Fitting a helical minibinder to a mixed polar and nonpolar site on a nuclease

The site on this Gammaproteobacteria nuclease mixes aromatic and aliphatic side chains with amides and charges. A binder has to cover the greasy parts without stranding polar groups that give up their water.

Target sequence: MLAKSIYKIEAVKNIYSGDDLILLLDLGHDGLYRLTRCRLVGVDAPSTFNNDNEEAINLKNFVSKALNSSSDAYVEVSSYLNNSWLVTLYTKDKETQAYISLNQVLINNGYVFNKRPR

Starting binder, 75 residues: SREARRKAKEMIEALERLDAWIEEQVKAYGKSAEMAERLKKSVFFRSLAYQAAGNSDAEEFERMAKEYVLEVLSQ

Predicted starting complex, target first:
Amino acid sequence: MLAKSIYKIEAVKNIYSGDDLILLLDLGHDGLYRLTRCRLVGVDAPSTFNNDNEEAINLKNFVSKALNSSSDAYVEVSSYLNNSWLVTLYTKDKETQAYISLNQVLINNGYVFNKRPR
Amino acid sequence: SREARRKAKEMIEALERLDAWIEEQVKAYGKSAEMAERLKKSVFFRSLAYQAAGNSDAEEFERMAKEYVLEVLSQ
């Protein structure tokens, strides 16, 4: 069986956009946490560098609320890159014990790469 | 798509309306501020599940959420 690729989110340190965050991850060894820049695999969120971009700011706030509303949230890592990890965010529904992919919510809401063939 | 993003905006707006409406209902039922916060979080999470399943009808969700909240408050 391969090594663990799922980590509990201990804290949300920064949210730059709907798909670009800094998370404190619990690496599963008592007292070992990693401050990790995470990018959401499959998601293309609008930039928040322009403070007048209401859509980008609303999406950033939505992601923040989703992470703060769950009793537990996790990342599943797709790629361990030097500058960021590519991840899927999961939130847990306390009532049903089911995990919900926040990436899938954003994908269903149309925040996907608009990469038409060139 | 542009339509999907428009539906997502409608959902965000519906959630904002629901938050305010929940506060009003909790107060009318004489329930605690803690109950209001619990209900707002539960409704928000239900919206995540609804959207993750591929649904996008904000009016339908708002009706279902209000039914859920009233059921909880009437217990």

All structures and outcomes here are computed, and none comes from an assay. Each round tests a binder mutation against the parent, meaning the best design so far.

1. With p.Glu71Arg, the binder is predicted to grip the target about as well as before. Neither side chain makes steady target contact from this spot on helix 3, which probably explains why reversing the charge matters so little. The parent keeps Glu71.

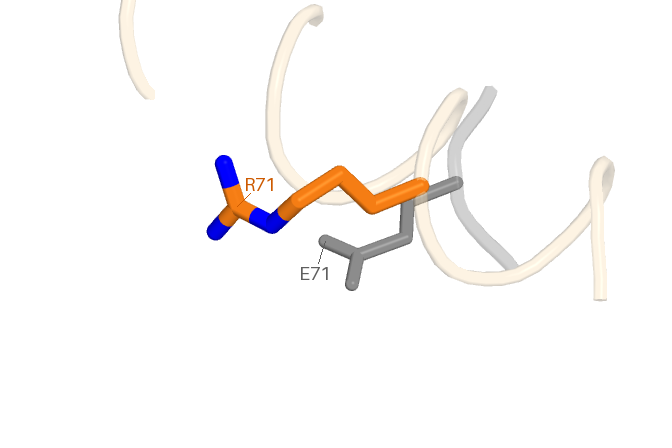
Close-up of p.Glu71Arg, with the old side chain gray and the new one orange; target residues, blue in these close-ups, are too distant to be drawn here. Throughout, dashed lines are the polar contacts of just the one model drawn; the text follows the consensus of the predictions, so the two can differ.

2. Taken alone, p.Phe44Tyr is predicted to bind far less tightly than the parent. Phe44, on helix 2, lies against target Phe62, Lys65 and Ala66, and tyrosine loses the Ala66 contact. Its hydroxyl finds no hydrogen-bond partner on the target, so it may be an uncompensated polar group in a snug spot. Phe44 stays.

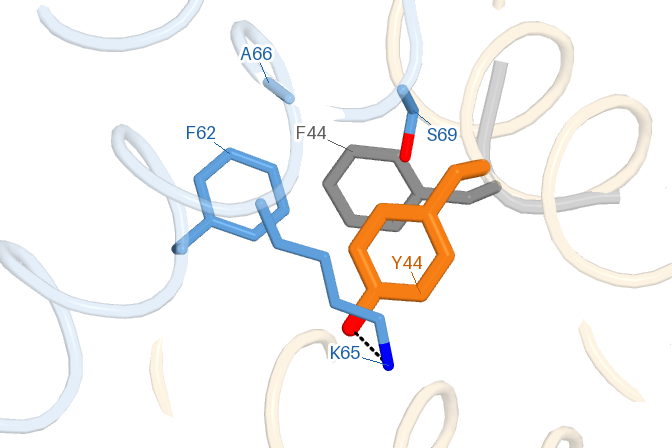
p.Phe44Tyr with target Phe62, Lys65, Ala66 and Ser69.

3. The p.Ala8Met variant is modelled to associate with the target more readily than the parent does. Ala8, on helix 1, touches only target Asn109, while methionine also reaches Phe62. The flexible nonpolar chain plausibly fills empty space, outweighing some losses: binder Arg5 gives up its backbone hydrogen bond with Asn109 and its packing on Gly110, and binder Leu48 leaves target Ile100. This becomes the parent.

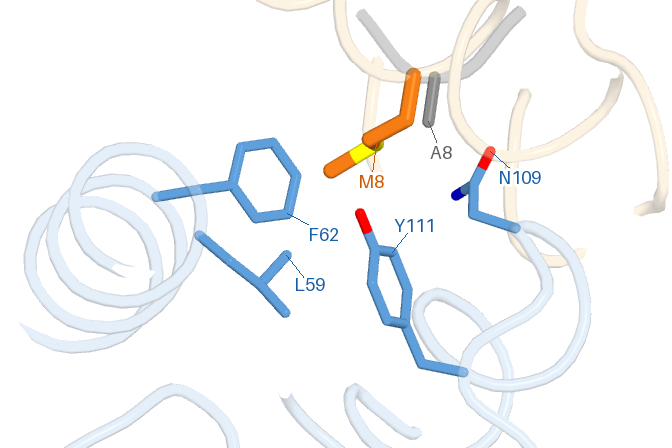
p.Ala8Met with target Leu59, Phe62, Asn109 and Tyr111.

4. If p.Ala52Val is applied, predicted binding goes up. Position 52, on helix 2, keeps its backbone hydrogen bond to target Asn108, and valine adds packing against Ile100, Gln104 and Val105, apparently filling a shallow hollow. Binder Arg5 regains target Gly110, and binder Leu48 trades Ala66 for Ile100. Val52 is carried forward with Met8.

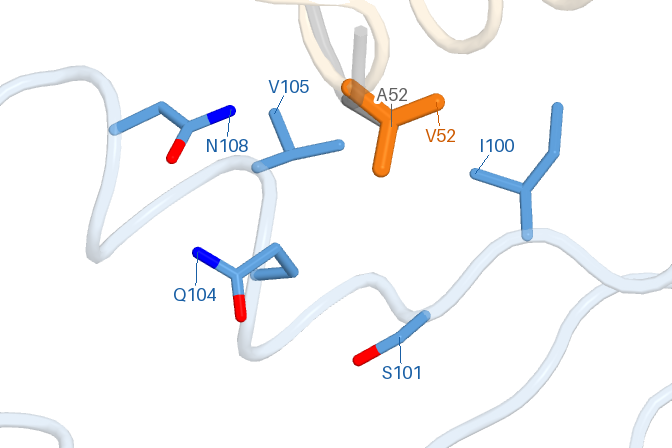
p.Ala52Val with target Ile100, Gln104, Val105 and Asn108.

5. Given p.Arg5Glu, the variant is expected to fall far short of the parent in binding. Arg5, on helix 1, forms a salt bridge with target Glu55, hydrogen-bonds to the Gly110 backbone and rests on Gly110 and Tyr111. Glutamate loses all this and puts a negative charge beside Glu55, so repulsion likely compounds the loss. Binder Ala4 also leaves target Asn109. Arg5 stays.

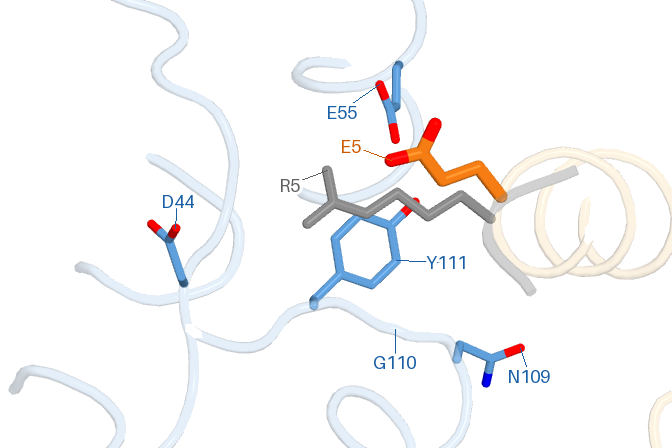
p.Arg5Glu with target Glu55, Asn109, Gly110 and Tyr111.

6. Once p.Leu15Phe is made, the predicted interaction is severely undermined. Leu15, on helix 1, only grazes target Phe62, whereas phenylalanine sits against it, and binder Arg5 loses its packing on Gly110. The contacts hardly explain so large a drop, though the ring might crowd the helix out of place. Leu15 stays.

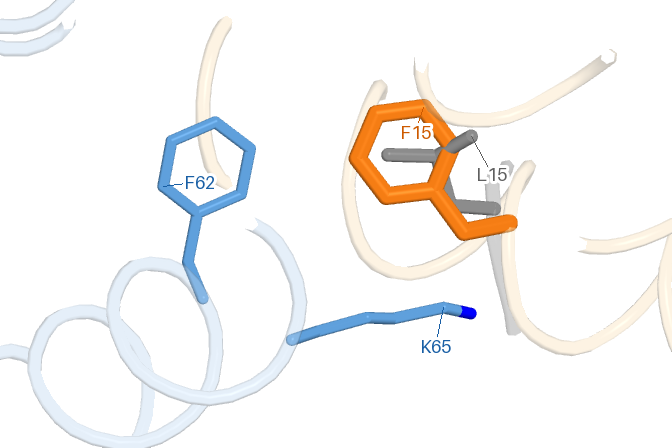
p.Leu15Phe with target Phe62 and Lys65.

7. With p.Gln51Met, the modelled grip on the target is about the same. Gln51, on helix 2, touches target Val105 and hydrogen-bonds to Asn109, while its backbone bonds to Asn108. Methionine gives up the Asn109 bond, keeps the rest and adds Phe62, seemingly an even exchange of polar for nonpolar contact. The parent keeps Gln51.

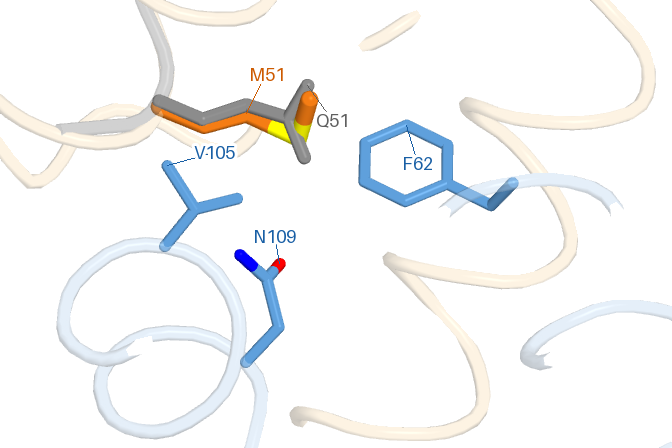
p.Gln51Met with target Phe62, Val105 and Asn109.

8. On its own, p.Met8Leu is predicted to bind less tightly than the parent. Leucine retains target Phe62 and Asn109 and adds Tyr111, and binder Arg5 recovers its backbone bond with Asn109. Those gains don't account for the outcome; perhaps a branched chain fits less comfortably than methionine. Met8 stays.

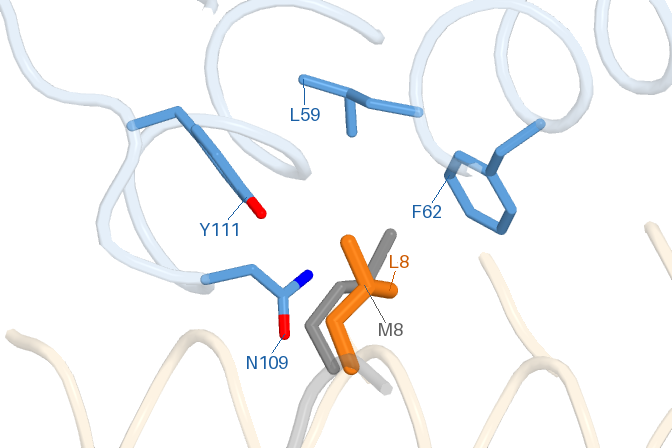
p.Met8Leu with target Leu59, Phe62, Asn109 and Tyr111.

9. The p.Gln51Asn variant is computed to associate less readily than the parent. The shorter amide hydrogen-bonds to target Asn108, but the Val105 packing, the Asn109 bond and the backbone bond to Asn108 disappear. Binder Val52 also lifts off target Ile100, Gln104 and Val105. Since methionine is tolerated, reach seems more important than an amide. Gln51 stays.

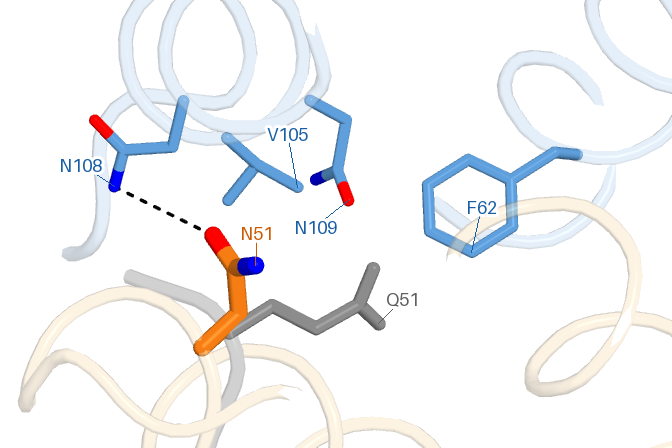
p.Gln51Asn with target Phe62, Val105, Asn108 and Asn109.

10. If p.Asp19Trp is introduced, predicted binding goes down sharply. Asp19, on helix 1, forms a salt bridge with target Lys65. Tryptophan can lie against the lysine but offers no countercharge, which suggests that ion pairing is worth more here than extra surface. Asp19 stays.

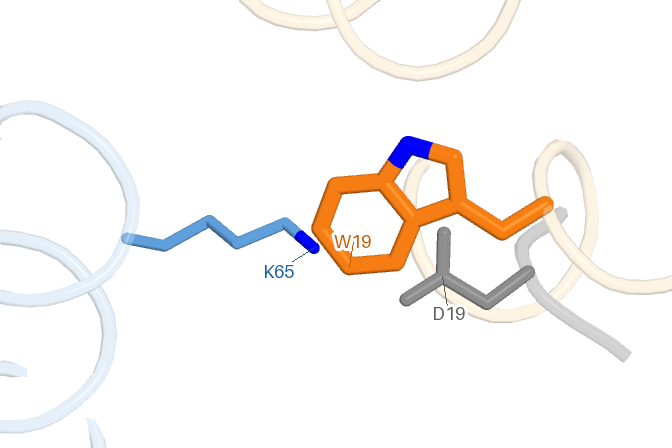
p.Asp19Trp with target Lys65.

11. Given p.Val52Ile, binding is expected to fall short of the parent's. Isoleucine still touches target Ile100, Gln104 and Val105, but the backbone hydrogen bond to Asn108 is gone. The extra carbon may push the helix away, implying a hollow that alanine underfills and isoleucine overfills. Val52 stays.

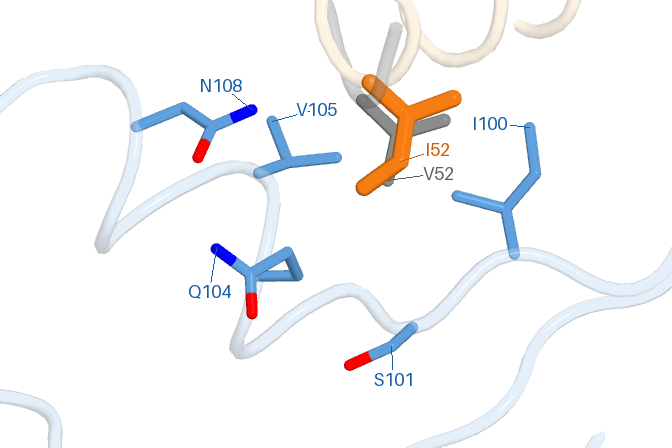
p.Val52Ile with target Ile100, Gln104, Val105 and Asn108.

12. Once p.Gln51Leu is made, the modelled interaction is preserved at about the parent's level. Like methionine, leucine exchanges the hydrogen bond to target Asn109 for contact with Phe62, while retaining Val105 and the backbone bond to Asn108. Those retained contacts, both missing with asparagine, look like the important ones. The parent keeps Gln51.

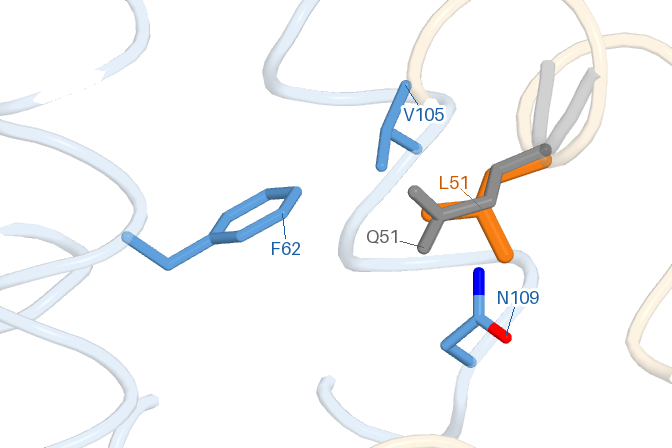
p.Gln51Leu with target Phe62, Val105 and Asn109.

13. With p.Ser1Tyr, the binder is predicted to grip the target less well. Ser1, in the loop at the N-terminus, just brushes target Gly110. Tyrosine settles against Gly110 and Val112, but binder Val52 loses target Val105, so the new contact at the edge may come at the expense of packing farther in. Ser1 stays.

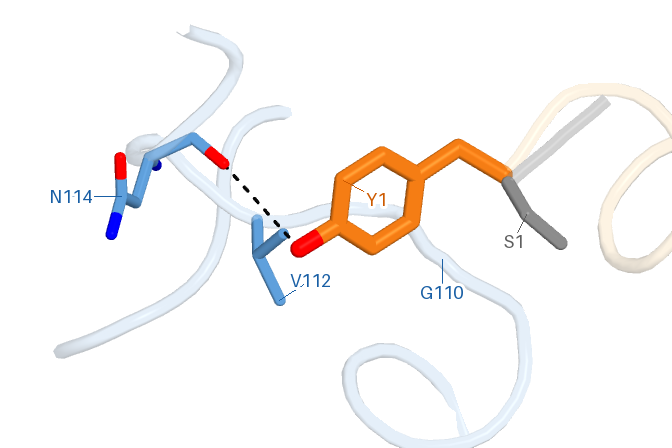
p.Ser1Tyr with target Gly110, Val112 and Asn114.

14. Taken alone, p.Arg5Tyr is expected to bind less tightly than the parent. Tyrosine hydrogen-bonds to target Glu54 and Asn58 and lies against Glu54 and Glu55, abandoning the salt bridge and the contacts with Gly110 and Tyr111. Binder Met8 gains target Leu59, while binder Ala4 loses Asn109. A neutral donor seems less harmful than glutamate near these acids, yet no match for arginine. Arg5 stays.

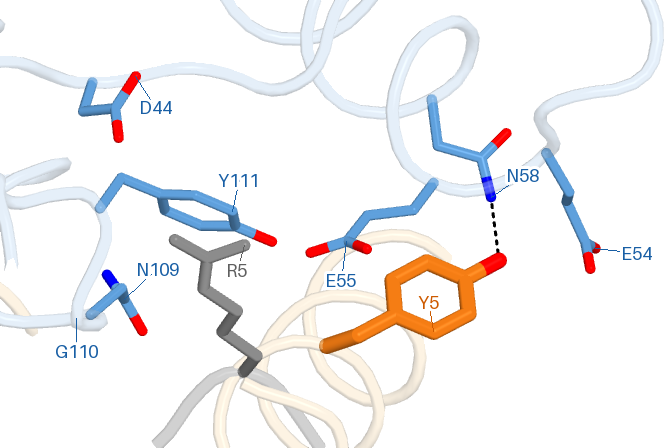
p.Arg5Tyr with target Glu54, Glu55, Asn58, Gly110 and Tyr111.

15. The p.Leu48Phe variant is computed to associate far less readily than the parent. Leu48, on helix 2, nestles against target Phe62 and Ile100. With phenylalanine, no reliable bound arrangement emerges, so there are no new contacts to interpret. A ring too bulky for this space is a reasonable guess. Leu48 stays.

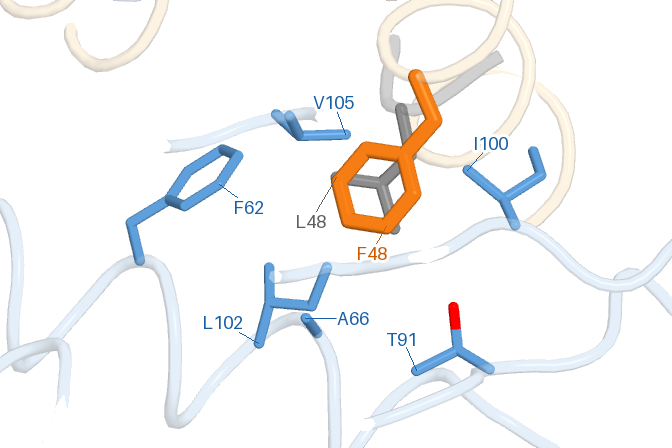
p.Leu48Phe with target Phe62, Ala66, Ile100 and Val105.

16. If p.Phe45Met is applied, predicted binding goes up. Phe45, on helix 2, rests on target Lys92, Asp93 and Ile100. Methionine keeps Asp93 but shifts from the others to Ser69, Ser70 and Thr91, and binder Arg46 gains a salt bridge with target Glu95. A flexible chain may suit this polar rim better than a rigid ring, though its share of the gain can't be separated from the salt bridge's. Met45 is carried forward.

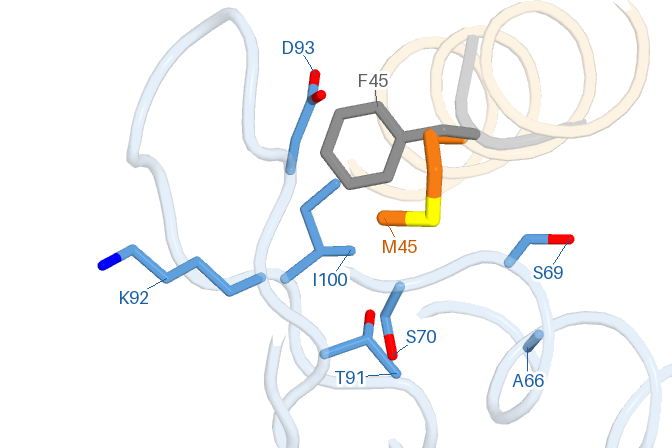
p.Phe45Met with target Ser69, Ser70, Thr91, Lys92, Asp93 and Ile100.

The best design overall is p.Ala8Met + p.Phe45Met + p.Ala52Val. It is predicted to bind far better than the starting binder, and its interface is modelled with confidence.

Final sequence: SREARRKMKEMIEALERLDAWIEEQVKAYGKSAEMAERLKKSVFMRSLAYQVAGNSDAEEFERMAKEYVLEVLSQ

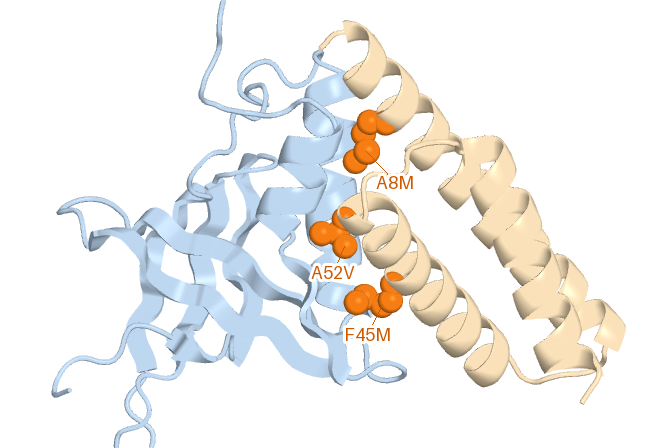
The whole final complex, with the target pale blue, the binder pale orange and the side chains that differ from the start as orange spheres.

For this target, the predictions favor closely sized nonpolar side chains over Phe62, Ala66, Ile100 and Val105. On the binder, that means phenylalanine at 44, leucine at 48, valine at 52 and flexible methionine at 8, with another methionine at 45 on the polar rim. Position 51 accepts glutamine, methionine or leucine, each of which reaches target Val105 and preserves the backbone bond to Asn108.

Around that patch, the predictions favor complementary charges: binder Arg5 opposite target Glu55, and binder Asp19 opposite Lys65. Binder Ser42, Arg46 and Tyr68 also engage target Glu95 in the final model, though none is tested by mutation.

They argue against replacing Arg5 or Asp19 with aromatics, and against an acid at 5, branched leucine at 8, a hydroxyl on the ring at 44, a short amide at 51, isoleucine at 52, or the rings tried at 1, 15 and 48. Several of these add contacts yet lower predicted binding, so fit appears to count for more than bulk.